Client: The target is a DUF3179 domain-containing protein from Gammaproteobacteria: MFNTPFNDIRLKNKQEVLALRFAGAPKNQLAIDTQFLIENPLYTNKVGQQKLIVLTDNTGANRVYDPEEVLLIHYDQDTTLTDNKGNRWLLTEGALTAADGKQLKRLPYHRAFWFGWYATYPNTRLIK

The starting minibinder has 66 residues: QSFFEELYERFKPFLTEEGFRLIKLKRFDDAYTFYFEDDDDYVVLTIPEKGGDDYYVFYEIYRRRR

Structure prediction before any mutation:
């Protein structure tokens, strides 16, 4: 008897994930275990050609931004980030904003139960 | 088998396993909206009838107070 390996879908059905799929990108879907994001409050990845950064604050709230060419290296889990050149960025719901007014825009995402995301996109990447 | 039937068959084992009850299913134009719940959560899930790169699956999860 042969069983489907369960190692690939090791999240419980009602475990919440942060889930991303972008229009115009290659048909890639990404799910990130929200517990992983609590443990990694400044997290970077890429879906297709779209770079992204996921910030998790001290309450567990997730926000996703396009970092463009900026390398963020520190997040205080509140409102302040620092890039690799020492510049400070202010976190708001719509953007990360530097002192000179440059903005990094928010990107869309979903919070979902793992079972719903997996049932919809069985080939999704999963970070956990 | 229609896209809706195929999709529902994929959800059904998970709904059964978690004890979710399907309350309502509505079809609006090019999308299906599932309403289901268990003792703790009320979930609204909207899935486009046809897949494509230009839309998102939309989830709303509401915690019920007990």
């Amino acid at each position: 008897m042969f069983n489907t390996p369960f190692n690939d879908i090791r999240l419980k059905n009602k475990q919440e994930v942060l889930a991303l799929r972008f229009a115009g990108a290659p048909k890639n879907q990404l799910a990130i275990d929200t517990q992983f994001l609590i443990e990694n409050p400044l997290y970077t990845n890429k879906v297709g050609q779209q770079k992204l950064i996921v910030l998790t604050d001290n309450t567990g709230a997730n926000r996703v931004y396009d970092p463009e060419e900026v390398l963020l290296i520190h997040y205080d889990q509140d409102t302040t980030l620092t890039d690799n050149k020492g510049n400070r960025w202010l976190l708001t719901e719509g953007a990360l904003t530097a002192a000179d007014g440059k903005q990094l825009k928010r990107l869309p995402y979903h919070r979902a139960f793992w079972f719903g995301w997996y049932a919809t996109y069985p080939n999704t990447r999963l970070i956990k | 088998q229609s896209f809706f039937e195929e999709l529902y068959e994929r959800f059904k084992p998970f709904l059964t396993e978690e004890g979710f009850r399907l309350i309502k299913l509505k079809r609006f134009d090019d999308a299906y909206t599932f309403y289901f719940e268990d003792d703790d959560d009320y979930v609204v899930l909207t899935i486009p009838e046809k897949g494509g790169d230009d839309y998102y699956v939309f989830y709303e999860i509401y915690r019920r107070r007990r």

Where do they meet?

Consultant: Binder helix 1 lies against target N13, F115 and A119, while binder strands cover target A112, F113 and G116. Target K14 and E16 form salt bridges with the binder. Nothing here is measured: structures are predicted, and each effect reflects how a model rates the interface.

Client: What does F14->L do?

Consultant: Binder F14 rests against target N13, F115, Y118 and A119. The mutation is predicted to be damaging. The variant cannot be placed reliably, but the smaller leucine may leave this patch underfilled in the starting design.

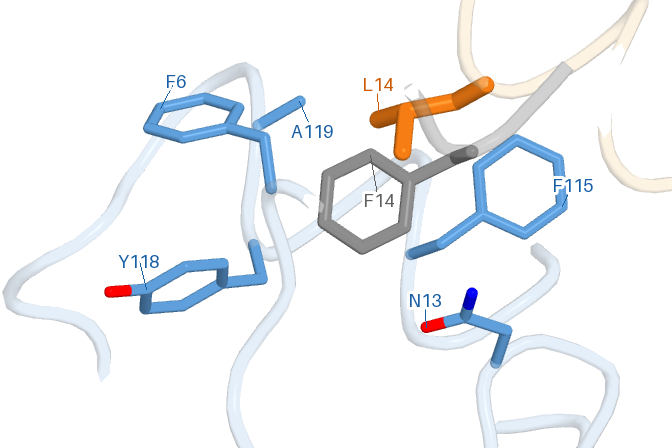
F14->L, old side chain gray and new orange, with target residues including F115 and A119 in blue. Throughout, dashed lines are the polar contacts of just the one model drawn; the text goes by what most predictions agree on, which may be fewer bonds.

Client: And F14->L + Y59->F + I61->L?

Consultant: Beyond position 14, binder Y59 touches target A112 and G116, and I61 touches A112 and F113. This is a poorer predicted binder, with no dependable structure. F14->L could explain that alone.

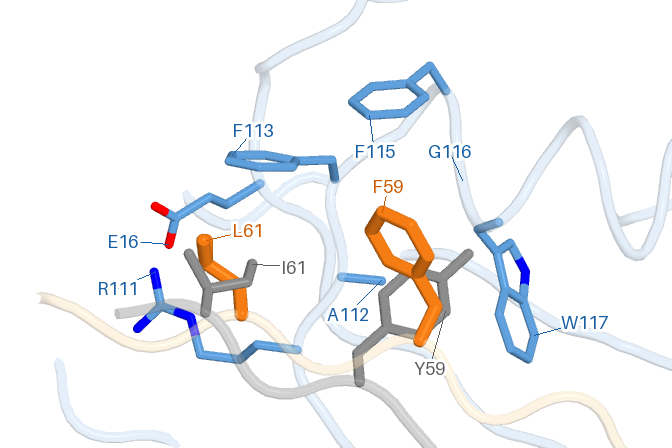
Y59->F + I61->L beside target A112, F113 and G116.

Client: What about F11->L + F58->E + Y59->F?

Consultant: Binder F11 contacts target F115, G116 and A119, F58 grazes H110, and Y59 meets A112 and G116. The combination is predicted to be tolerated, without advantage, and is not kept. Binder L11 loses target G116, F59 retains both partners, and E58 has none. Binder L7 gains target A119 and T120, so gains and losses may cancel.

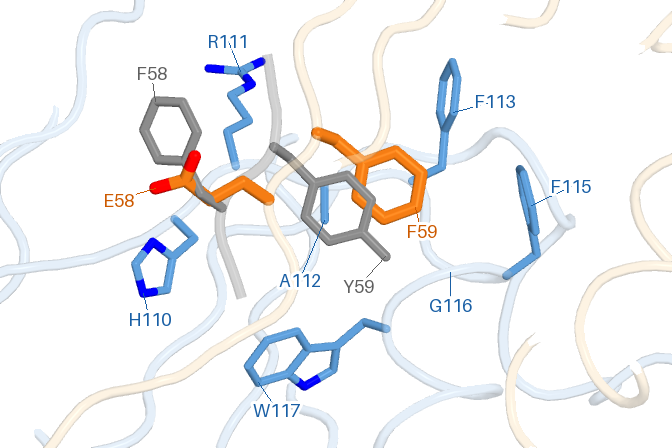
Y59->F + F58->E near target H110, A112 and G116.

Client: And F58->E alone?

Consultant: That replaces the ring skimming target H110. The predicted effect is neutral, so the starting design remains the current lead. Binder E58 makes no lasting contact, suggesting this side chain contributes little here.

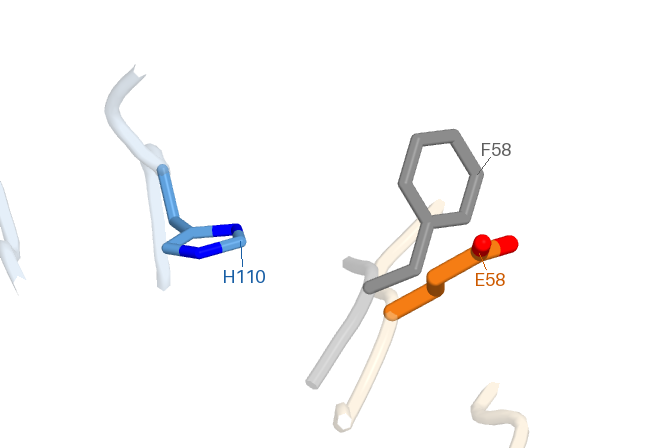
F58->E beside target H110.

Client: How does R10->L + E17->R + D53->W fare?

Consultant: Binder R10 hydrogen-bonds to the target's A119 backbone, E17 bonds to N13, and D53 brushes the loop around R21. The variant is expected to reduce affinity. Its placement is uncertain; lost hydrogen bonds are a plausible cause, but no mutation is isolated.

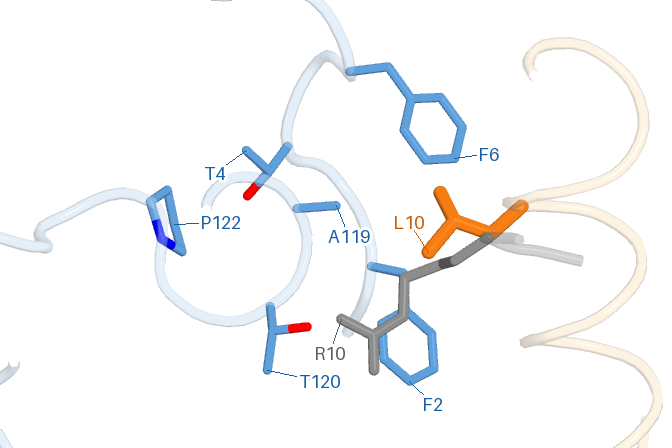
R10->L near target F2, A119 and T120.

Client: What about L15->Y + Y59->F?

Consultant: Binder L15 sits against target F115, and Y59 against A112 and G116. The predicted effect is negative. No trustworthy arrangement emerges, so contacts cannot say why.

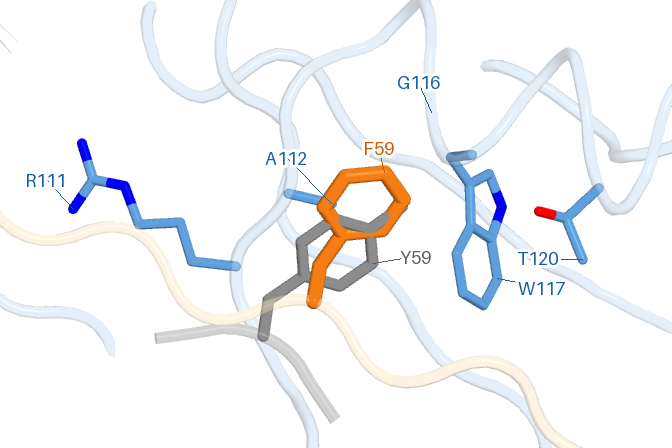
Y59->F with target A112, G116 and W117.

Client: And L15->F + D41->T + D53->E?

Consultant: Binder L15 meets target F115, D41 pairs with K14 and touches F113, and D53 skims the R21 loop. This variant is a poorer predicted binder. Its geometry is unresolved, and the cause could lie with any of the three.

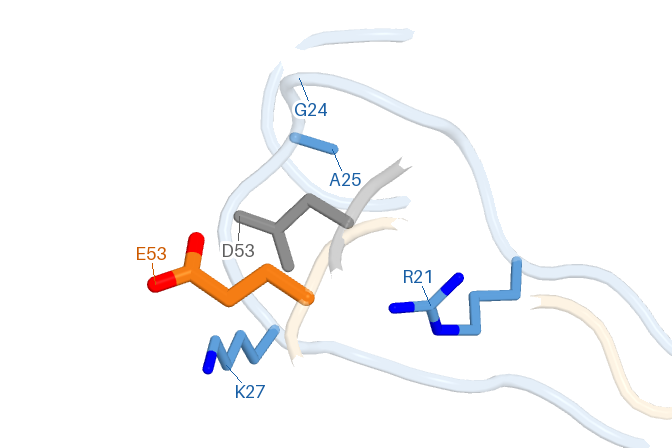
D53->E near target R21 and K27, with the variant laid onto the earlier design's pose.

Client: What does F11->L do alone?

Consultant: The binder's ring there covers target F115, G116 and A119. The modelled interface improves, making this the current lead. Binder L11 keeps target F115 and A119, while binder L7 gains A119 and T120, and D53 reaches P26. A smaller hydrophobic residue may let the helix settle closer.

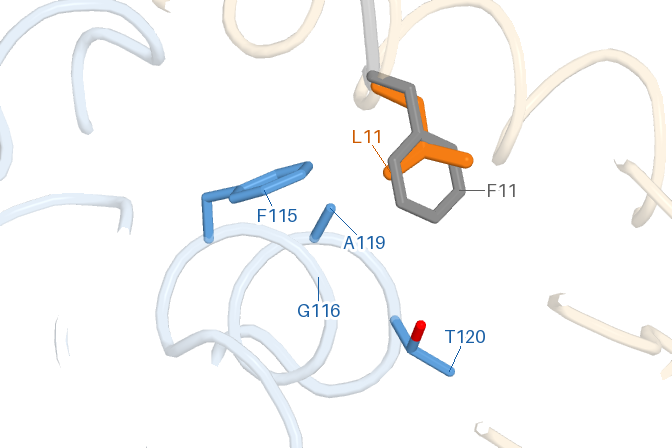
F11->L among target F115, G116, A119 and T120.

Client: On that design, what about R10->K + F14->Y?

Consultant: Binder R10 bonds to the target's A119 backbone, and F14 contacts N13, F115, Y118 and A119. The pair is predicted to be damaging. K10 preserves the bond, but Y14 trades target Y118 and A119 for F6, and binder Y59 loses target W117. Even conservative changes may shift the fit.

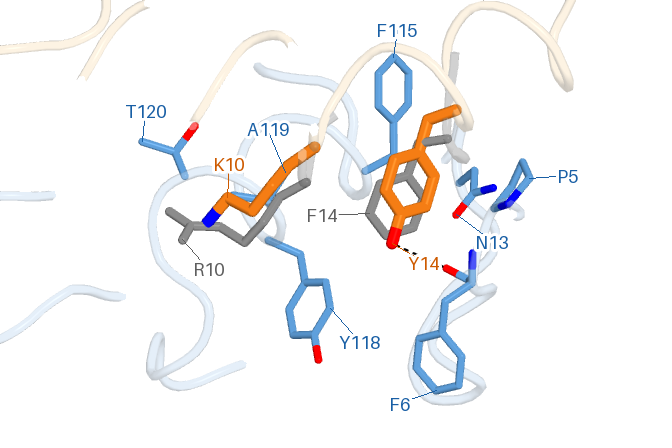
F14->Y + R10->K near target F6, F115 and A119.

Client: And F20->H + D41->L + I61->M?

Consultant: Binder F20, D41 and I61 surround target F113; F20 also touches K14 and F115, and D41 pairs with K14. The predicted effect is strongly negative, leaving no credible placement. Disturbing several neighbours of target F113 together may be responsible.

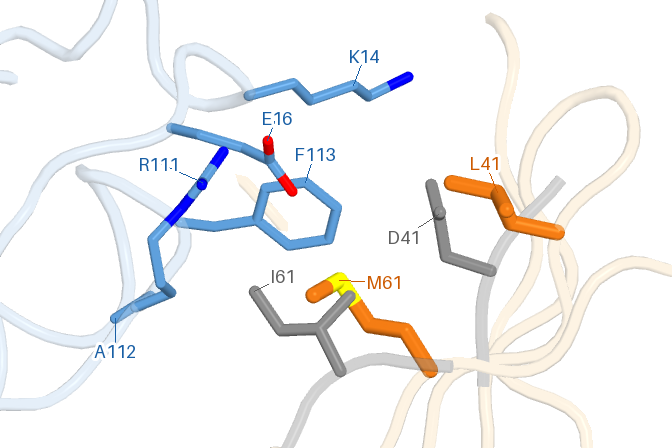
I61->M + D41->L around target K14, A112 and F113.

Client: How about E18->W + F36->Y?

Consultant: Binder E18 hydrogen-bonds to target N13 and touches K14, while F36 contacts F115. These mutations are expected to reduce affinity sharply. Without a reliable structure, I can only suspect that tryptophan crowds a polar spot or the added hydroxyl suits a hydrophobic one badly.

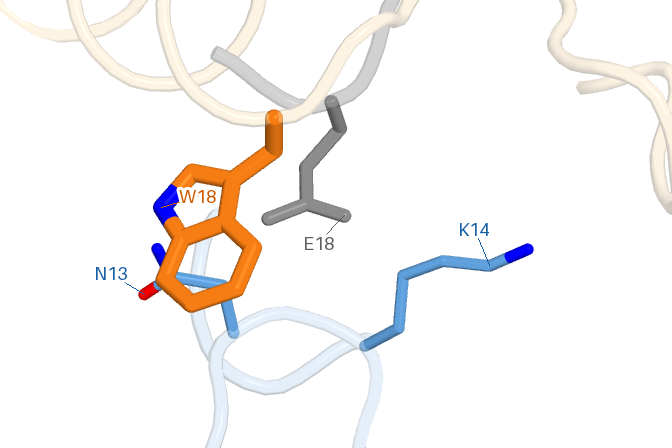
E18->W beside target N13 and K14.

Client: What about L11->D + D38->F + Y59->K?

Consultant: Binder L11 touches target F115 and A119, and D38 pairs with K14. In the current lead, binder Y59 hydrogen-bonds to target T120 and the G116 and W117 backbones. This is a far poorer predicted binder, with no settled placement. It probably suffers from putting charges into packed positions while removing a salt bridge.

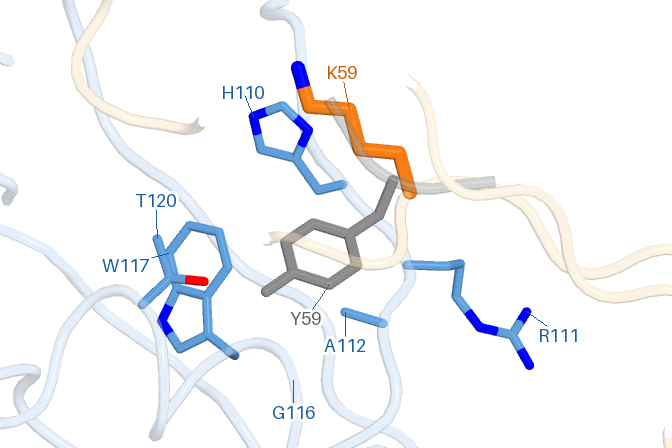
Y59->K near target G116, W117 and T120.

Client: And L15->Y + Y59->F + I61->L?

Consultant: Binder L15 meets target F115, Y59 makes those hydrogen bonds, and I61 covers A112 and F113. The modelled interface improves greatly, and this becomes the current lead. Y15 keeps target F115. F59 nestles among target H110, A112, G116, W117, T120 and Y121, its backbone bonding to H110, while L61 adds E16 and R111. Binder D54 also pairs with target R21.

Losing the hydroxyl may let the ring at 59 seat differently. Yet L15->Y + Y59->F is unfavorable on the starting design, so the benefit seems to need binder L11, L61 or both.

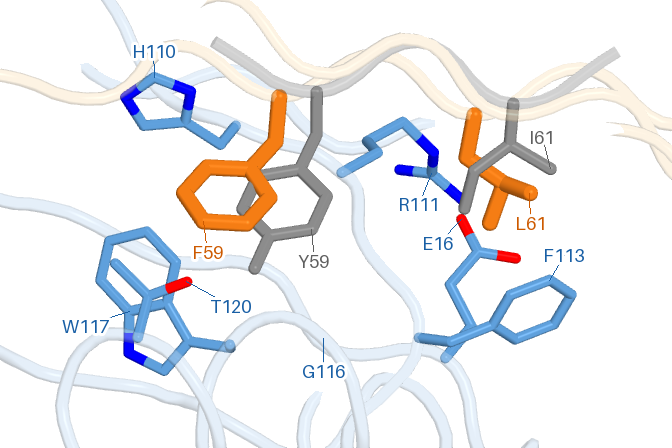
Y59->F + I61->L with target H110, R111, F113 and W117.

Client: What does R10->A do?

Consultant: Binder R10 still hydrogen-bonds to the target's A119 backbone. The mutation is predicted to be severely damaging. A10 touches only target F2. Alanine's side chain cannot donate that bond, which suggests it is an important anchor.

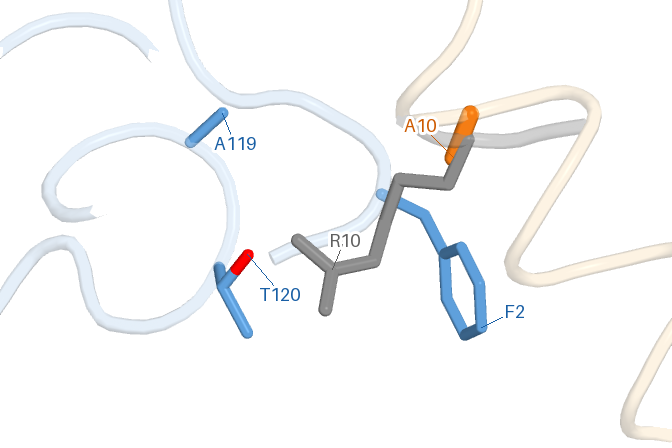
R10->A beside target F2, A119 and T120.

Client: And L11->V + F59->E?

Consultant: Binder L11 now touches target A119 and T120, and F59 fills the patch around W117. The modelled interface deteriorates. V11 retains only target A119; E59 touches A112 and bonds to the F113 backbone. That bond apparently cannot replace the lost packing.

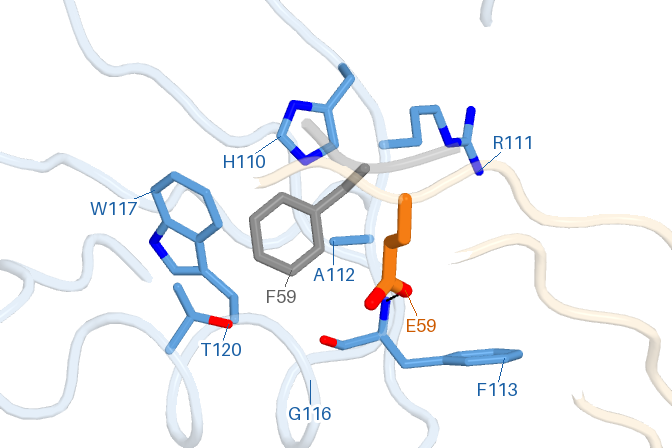
F59->E among target A112, F113 and W117.

Client: What about F59->D?

Consultant: The binder's ring spans target residues from H110 to Y121. The predicted effect is negative. D59 makes only glancing contacts, probably because aspartate is too short and polar for this patch.

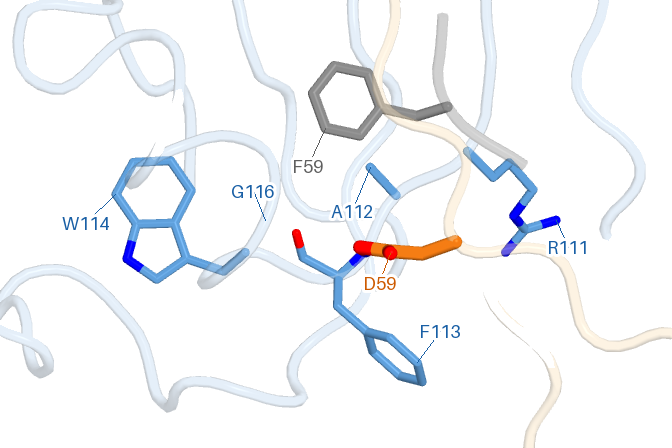
F59->D near target A112, F113 and G116, with the old binder laid onto the new pose.

Client: And F14->L + D41->F?

Consultant: Binder F14 now contacts target T4, F6 and A119, while D41 touches F113 without its former salt bridge. The pair is expected to enhance affinity and is kept. L14 lies against target F115, and F41 against F113. An aromatic neighbour may suit F113 better than an unpaired acid, and the rearranged interface may now accommodate leucine. Neither mutation is isolated in this background.

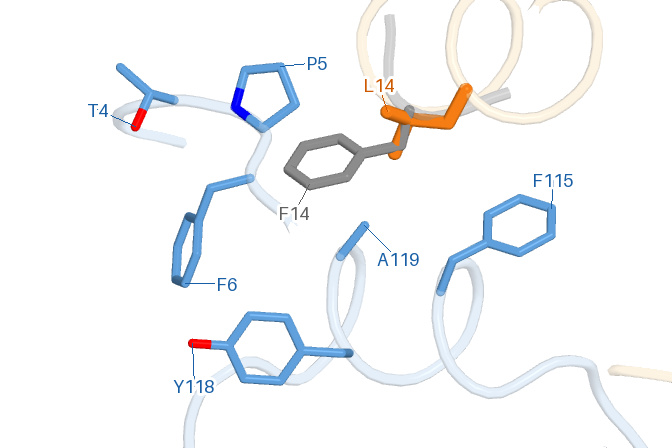
F14->L near target F6, F115 and A119.

Client: Which design is best overall?

Consultant: The one carrying F11->L + F14->L + L15->Y + D41->F + Y59->F + I61->L, a far better predicted binder than the start, with a confidently modelled interface: QSFFEELYERLKPLYTEEGFRLIKLKRFDDAYTFYFEDDDFYVVLTIPEKGGDDYYVFFELYRRRR

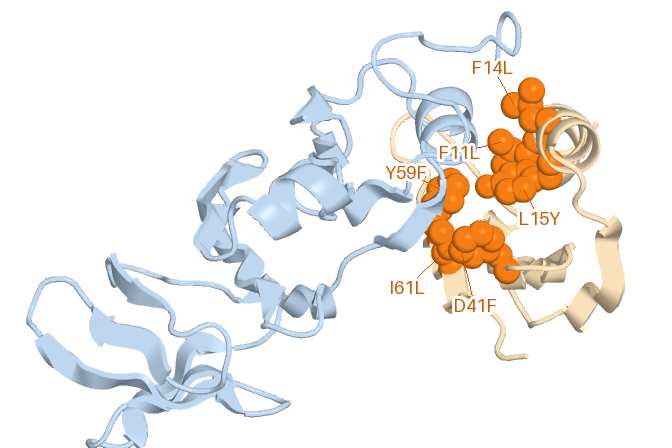
The final complex, target pale blue and binder pale orange, with mutated side chains as orange spheres.

Client: So what does this target want?

Consultant: The predictions favor a hydrophobic core with polar anchors around it. Binder F59 covers target A112, G116, W117 and T120. Binder F20, F41, V43 and L61 surround target F113, while binder L14 and Y15 meet target F115. The binder's backbone at 59 to 61 hydrogen-bonds to that of target R111.

They also favor leucine at binder position 11 and a long hydrogen-bond donor, R10, for the target's A119 backbone. Binder E18, D38 and R63 supply polar partners for target N13, K14 and E16 respectively.

They argue against shortening binder R10 to alanine or putting a charge at 59. Judge binder positions 14, 15, 59 and 61 in context, since the same mutations appear in both better and poorer predicted binders.